# Reviewing a minibinder for a bacterial N-acetyltransferase domain-containing protein

A glutamate on a helix, its charge set beside a small nonpolar pocket and a glycine-rich loop, was the most distinctive residue of this site. The target was a bacterial N-acetyltransferase domain-containing protein, possibly represented here by a single domain.

Target sequence: MTVYTAIHETPSVEVYRMLRVDSGLSAKSETAAARGLANTLFAVQILGDGAPIGMGRVIGDDGCFYQVVDIAVLPGHRGRGLGKRIMQDISAYLRDHAPETAYVSLIADGEARHLYAQYGFELTAPASVGMAFER

Starting minibinder, 88 residues: DEYEEEREKAMEIFKAAALNVINDPAGTPEAKQGKKDLEKAEKMLGKDLDETAKNVMSAYRNLSKVATPENAKVLEKAYAELIVPLLF

The predicted pose of the binder on its target:
């Protein structure tokens, strides 16, 4: 029986890159991860028997705009309520720290939206839509 | 084994069909096909239908009997309880 703990610490570059790829998210280069993680506003990691197996992050300008990113749980640990735990901790952070006039958003990958909707995120379409910069 | 592969395929059909029904209750061709596929997947799974999938079927049938916004939301909620654990 795996013992799960939540900690509020930004993951190391190595852990972050592993969690992204092994959870099915796109890879980030070592340079991108090092730069990006240094600018984290809030992070949660889920540890399973002391090993990192899930994460979530909040980034932004710490006033006007916040984005929830990097919500992930490794496949072998899914179905145990860990995504809800991550979102609970993130929601508590946002409630406690984001000013009333802040805009908080995320981009949901398909069916993942069903988790985020339980924590107050709604589609912005048709009034606004997400747009990605073409690389 | 082959039994487990067939059960996994049936569950994938079930999830996709349920989503099609949720996304378009107005009866488009996709929604009508979704209803047929959902009932077919239920038969394929039989006793292997777990509690979250049973709740989806129960909500689906209630919506089919009495089409209200409230019953549609129950189906959406049941679907969320089926899918979220697979992703997180």
């Amino acid at each position: 029986m795996t013992v799960y703990t939540a900690i509020h610490e930004t993951p190391s570059v190595e852990v972050y890159r592993m969690l992204r790829v092994d959870s099915g998210l796109s890879a980030k280069s070592e340079t991108a991860a090092a730069r990006g993680l240094a600018n984290t506003l809030f992070a949660v990691q889920i540890l399973g028997d002391g090993a990192p197996i899930g994460m979530g992050r909040v980034i932004g300008d710490d006033g006007c705009f916040y984005q929830v990113v990097d919500i992930a749980v490794l496949p072998g640990h899914r179905g145990r309520g860990l995504g809800k735990r991550i979102m609970q901790d993130i929601s508590a952070y946002l409630r406690d720290h984001a000013p009333e006039t802040a805009y908080v958003s995320l981009i949901a990958d398909g069916e993942a939206r069903h988790l985020y909707a339980q924590y107050g995120f709604e589609l912005t379409a048709p009034a606004s839509v997400g747009m990605a910069f073409e690389r | 084994d082959e039994y487990e592969e067939e059960r996994e395929k049936a569950m994938e059909i079930f999830k996709a069909a349920a989503l099609n029904v949720i996304n378009d209750p107005a009866g488009t061709p996709e929604a009508k096909q979704g209803k047929k596929d959902l009932e077919k997947a239920e038969k394929m799974l039989g006793k292997d239908l777990d509690e979250t999938a049973k709740n989806v079927m129960s909500a689906y049938r209630n919506l089919s009997k009495v089409a209200t916004p409230e019953n549609a939301k129950v189906l959406e909620k049941a679907y969320a309880e089926l899918i979220v654990p697979l992703l997180f």

All the complexes described here were modeled, and the binding outcomes were predicted from them rather than measured.

At the start, the binder met the target mainly through helix 4. Its Tyr79, Ile83 and Leu87 gathered around the glutamate, target Glu111, along with Leu19 from helix 1. Binder Ala80 and Val84 lay against target His114, Pro85 met the loop, and the terminal Phe88 occupied the pocket. Each mutant was made from the best design so far, the incumbent, and compared with it.

## 1. F88K

With F88K, predicted affinity fell sharply. Binder Phe88, just past helix 4, had nestled among target Ile71, Val73, Gly83, Ala112 and Leu115. The lysine mutant could not be placed reliably, perhaps because burying a charge among such nonpolar neighbors is costly.

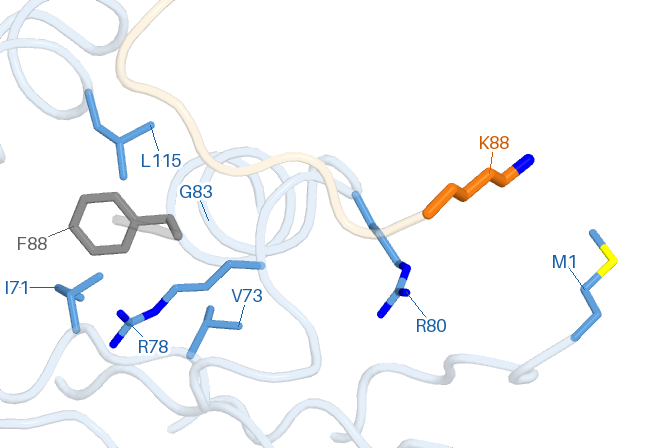
F88K overlaid on the earlier pose, with the old side chain gray, the new one orange, and target residues including Ile71, Val73 and Leu115 blue. These views use one predicted model apiece and draw its polar contacts as dashes; the text follows the consensus of the predictions, so the two can differ.

## 2. F88W

The F88W mutant ranked far worse than the incumbent. Tryptophan preserved the aromatic character of the binder's last residue, yet no dependable binding arrangement emerged. Its larger double ring may have exceeded the space phenylalanine filled between target Val73 and Leu115.

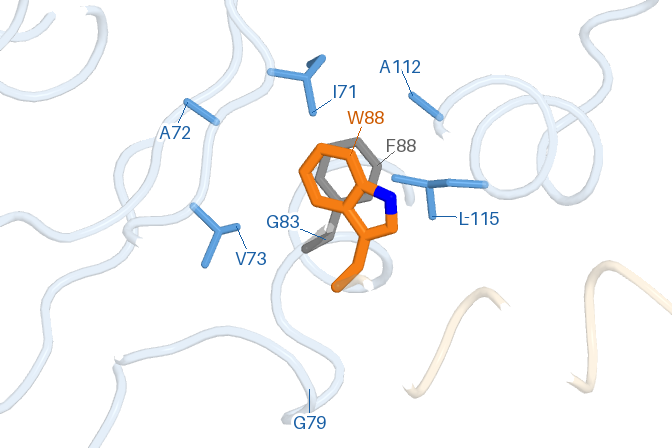
F88W among target residues including Val73, Ala112 and Leu115.

## 3. F88T

F88T was predicted to destabilize the complex severely. The binder's position became uncertain, so no new contacts could be assigned. Threonine is short, branched and partly polar, and probably could not span the pocket as the phenyl ring had.

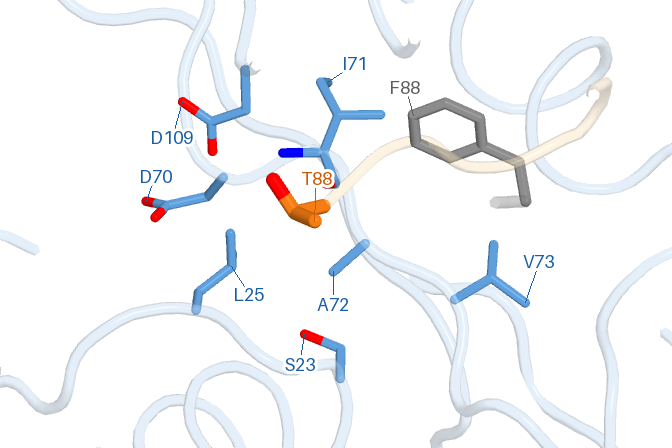
F88T superimposed on the earlier pose, near target Ile71, Ala72 and Val73.

## 4. F88M

Predicted affinity dropped steeply for F88M. Methionine is often a reasonable nonpolar substitute for phenylalanine, but it gave no trustworthy model of the complex. This suggested that the target's pocket favored a rigid, flat ring of a particular size over a flexible chain.

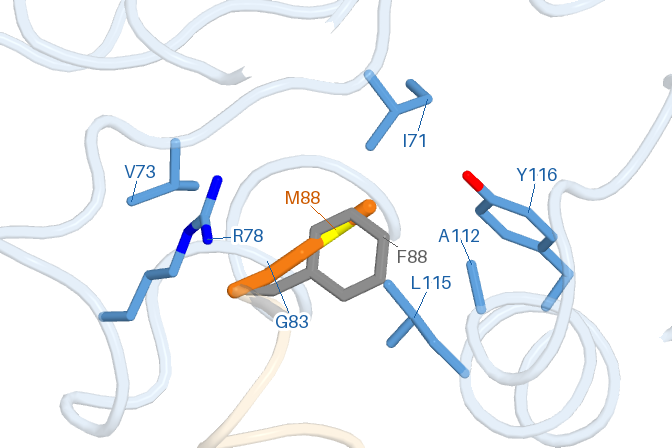
F88M with target Ile71, Val73, Leu115 and Tyr116.

## 5. V84P

The V84P swap in helix 4 ranked far worse. Binder Val84 had rested on target His114 and Leu115, whereas the mutant found no convincing placement. Proline lacks the backbone NH used in helical hydrogen bonds, so it may have distorted the turn leading to binder Phe88 as well as removing valine's packing.

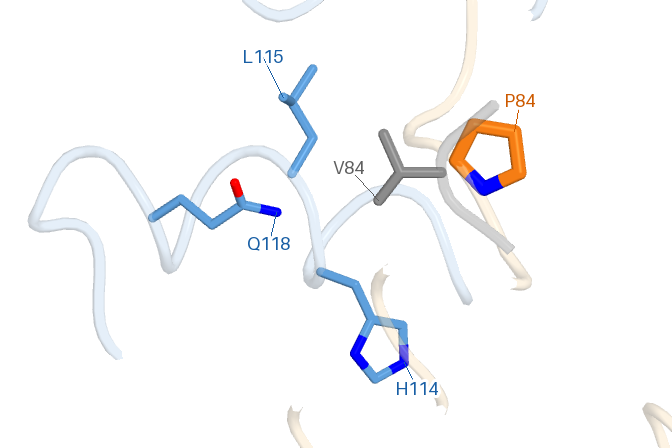
V84P laid over the earlier pose, beside target His114, Leu115 and Gln118.

## 6. F88R

F88R brought a large fall in predicted affinity. The pocket contacts of binder Phe88 gave way to an uncertain interface. Arginine has a flat tip, but that tip is charged and strongly hydrated, which likely made it a poor stand-in for a phenyl ring.

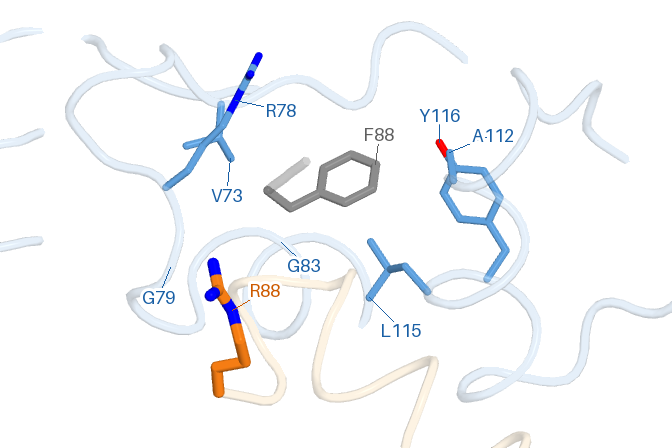
F88R on the earlier pose, with target Val73, Arg78 and Leu115.

## 7. L87R

L87R, at the end of helix 4, was predicted to destabilize the complex greatly. Binder Leu87 had leaned on target Glu111 and hydrogen-bonded through its backbone to target Arg78. Arginine could in principle pair with the glutamate, but the mutant had no well-defined placement, possibly for want of leucine's packing. The starting design remained the incumbent.

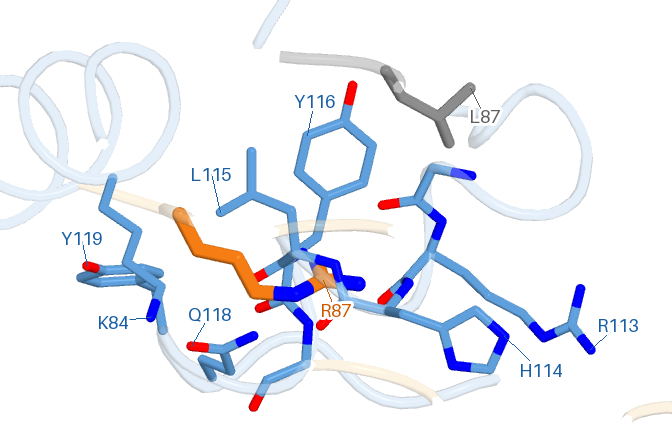
L87R overlaid on the earlier pose, with target Lys84, His114, Leu115 and Gln118.

## 8. L19S

Predicted affinity rose with L19S in helix 1. Where binder Leu19 had simply pressed against target Glu111, serine formed a hydrogen bond to it. A small hydroxyl-bearing side chain plausibly suited the carboxylate better than a bulky hydrocarbon did. This mutant became the incumbent.

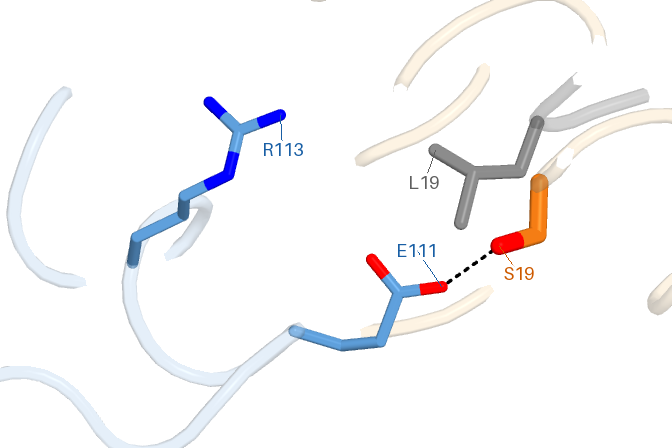
L19S beside target Glu111 and Arg113.

## 9. I83R

Added to the Ser19 design, I83R ranked far worse. Binder Ile83 in helix 4 had lain against target Glu111 and His114, and with arginine the model no longer located the binder reliably. Compact nonpolar packing apparently mattered more here than the chance of a salt bridge.

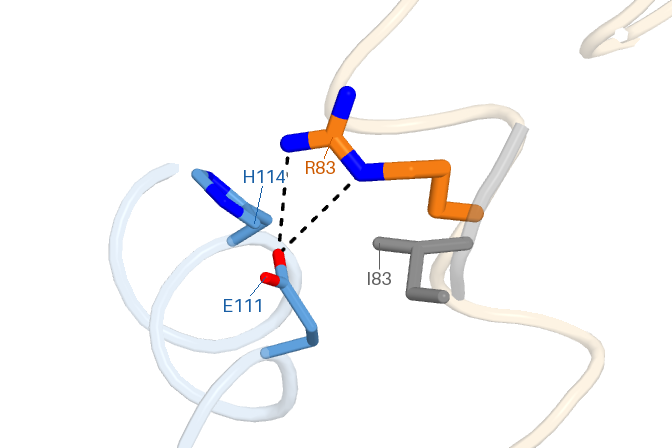
I83R with target Glu111 and His114.

## 10. L87A

The L87A swap lowered predicted affinity by a wide margin. Alanine favors helices and could still have offered its backbone to target Arg78, yet no reliable complex resulted. That pointed to the binder's leucine side chain, lying against target Glu111, as the likely loss.

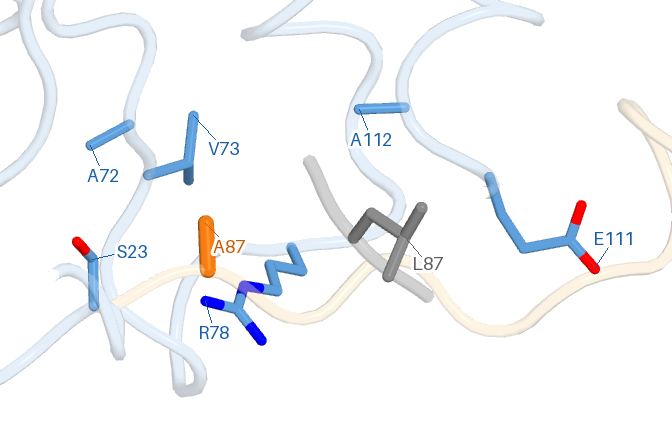
L87A superimposed on the earlier pose, near target Arg78, Glu111 and Ala112.

## 11. Y79R

Y79R in helix 4 ranked worse than the incumbent. Binder Tyr79 had hydrogen-bonded to target Glu111 while resting against both it and His114. Arginine made a salt bridge with Glu111 but came close to the like charge of target Arg113.

Elsewhere, the hydrogen bonds from binder Ser19 to target Glu111 and from binder Asn23 to target Arg113 disappeared, as did the contact of binder Phe88 with target Val73. The new charge pair seemed insufficient to offset the repulsion and these losses.

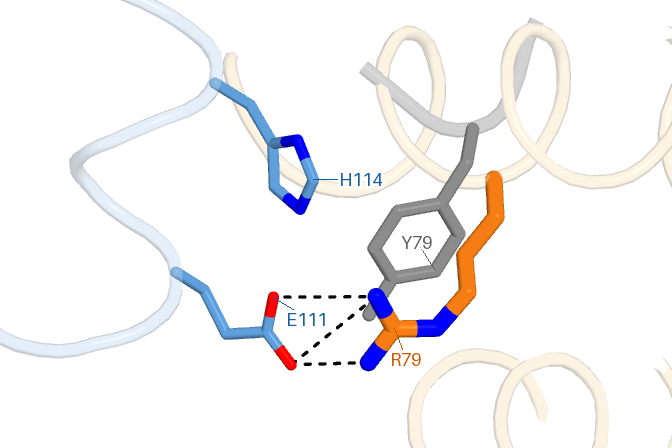
Y79R next to target Glu111 and His114.

## 12. P85D

P85D in helix 4 was predicted to stabilize the complex. Aspartate kept proline's backbone hydrogen bond with target Gly79 and also settled against that residue, while binder Glu81 gained a hydrogen bond to target Gln118. Removing a proline may have let the helix sit more comfortably.

The gain came despite the loss of the binder's Ser19 and Asn23 hydrogen bonds and of its Phe88 contact with target Val73, so none of those appeared essential. The new incumbent carried L19S and P85D.

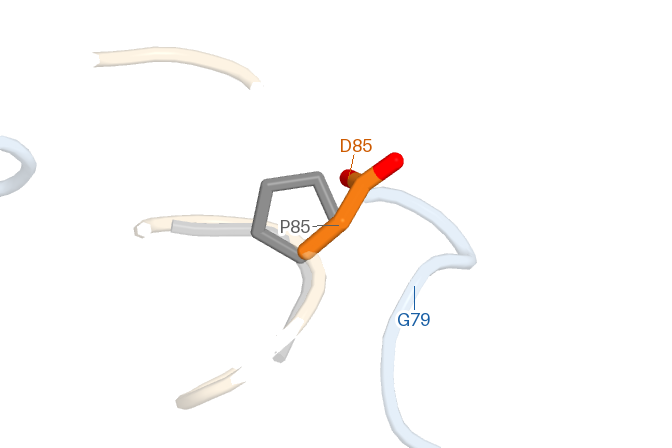
P85D beside target Gly79.

## 13. Y79T

Predicted affinity fell with Y79T. Binder Tyr79 had supplied a hydrogen bond to target Glu111 and packing against Glu111 and His114, but threonine made no lasting contact. Its hydroxyl probably lay too near the backbone to reach. Both swaps at this position suggested a preference for tyrosine's combination of length, ring and neutral hydroxyl.

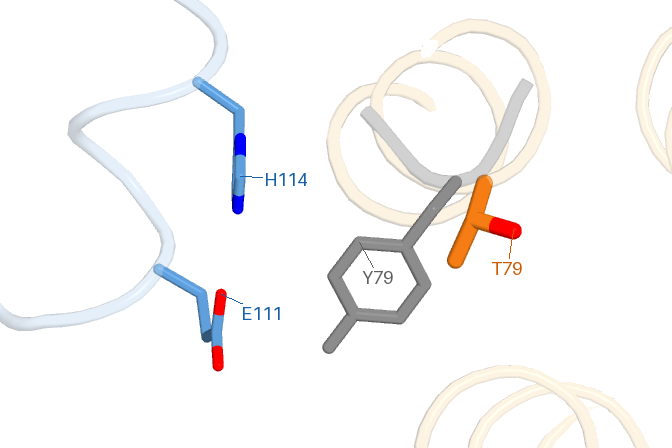
Y79T with target Glu111 and His114.

## 14. N55L

The N55L mutant, altered in helix 3, ranked far better. Neither asparagine nor leucine touched the target consistently, so contacts at this position did not explain the result. The binder did shift, however: its Tyr3 met target Arg80, its Arg7 hydrogen-bonded to the backbone of target Gly79, and its Met57 lay against target Glu111.

In exchange, binder Glu81 lost a salt bridge with target Lys84 and its hydrogen bond to target Gln118, and binder Asp85 lost its backbone bond with target Gly79. Leucine, more hydrophobic and more helix-favoring than asparagine, may have changed how the binder's helices sat together. The swap joined L19S and P85D in the incumbent.

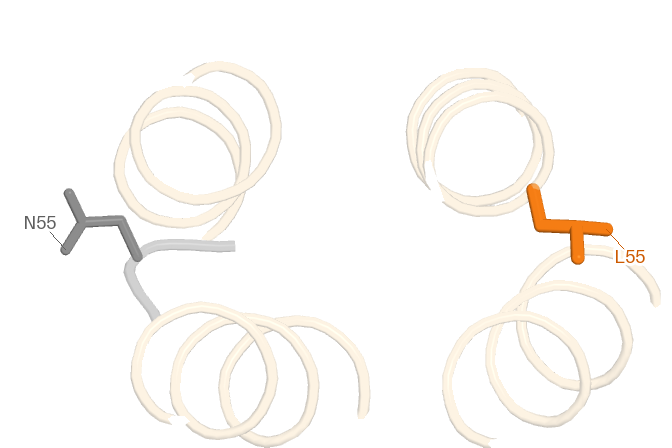
N55L with the old binder laid onto the new pose and no target residue near enough to draw.

## 15. L87D

L87D was predicted to destabilize the complex markedly. In the shifted arrangement, binder Leu87 still lay against target Glu111, whereas aspartate only grazed target Arg78 and Gly79. Bringing an acid near the glutamate may have hurt, but lost nonpolar bulk was the explanation that also fitted arginine and alanine.

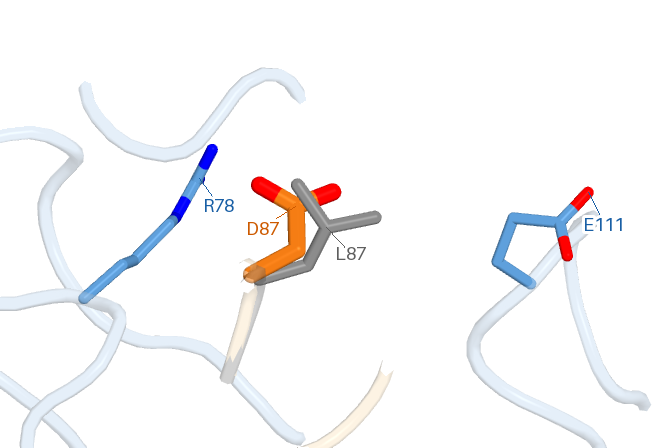
L87D near target Arg78 and Glu111.

## 16. E81T

E81T in helix 4 left predicted affinity essentially unchanged. Binder Glu81 by then only brushed target Gln118, and threonine did the same. With the salt bridge to target Lys84 already gone, there was presumably little to lose. The incumbent kept its glutamate.

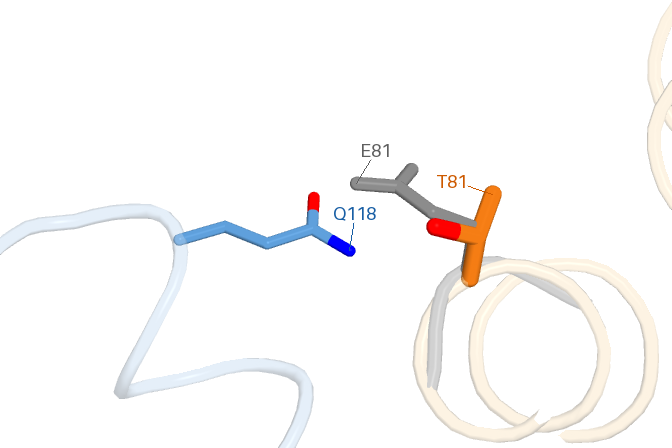
E81T beside target Gln118.

## 17. E70K

The E70K mutant ranked about level with the incumbent. Neither side chain at this helix 4 position engaged the target steadily, which probably explained why reversing the charge mattered so little. The swap was not carried forward.

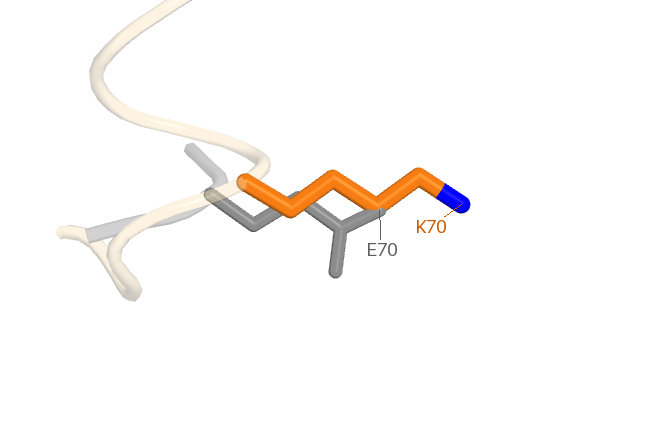
E70K, with no target residue close enough to show.

## The final design

The best design combined L19S, N55L and P85D. It ranked far better than the start, and its interface was modeled with confidence.

Final sequence: DEYEEEREKAMEIFKAAASNVINDPAGTPEAKQGKKDLEKAEKMLGKDLDETAKLVMSAYRNLSKVATPENAKVLEKAYAELIVDLLF

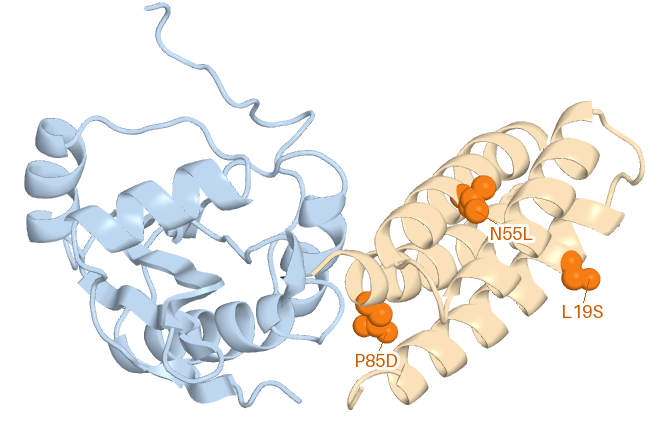
The whole final complex, with the target pale blue, the binder pale orange, and the L19S, N55L and P85D side chains as orange spheres.

## What this target wants from a binder

The predictions favored phenylalanine at binder position 88. In the final model it lay against target Glu111, Ala112 and Leu115, with its backbone hydrogen-bonded to those of target Leu82 and Gly83. Around target Glu111 and His114, they favored the nonpolar side chains of binder Ile83, Val84 and Leu87, plus the long, neutral hydrogen-bond donor Tyr79.

They also preferred a small polar serine at binder position 19, leucine at 55 away from direct contact, and aspartate at 85, which ended in a salt bridge with target Lys84. Binder Tyr3, Arg7, Met57 and Ala80 completed the interface, although no swap tested them.

The predictions argued against charged, smaller, larger or more flexible replacements for binder Phe88, against proline at 84, and against shortening 79 or 87. They also discouraged trading packing for charge near target Glu111: arginine at binder position 79, 83 or 87 lowered predicted affinity every time.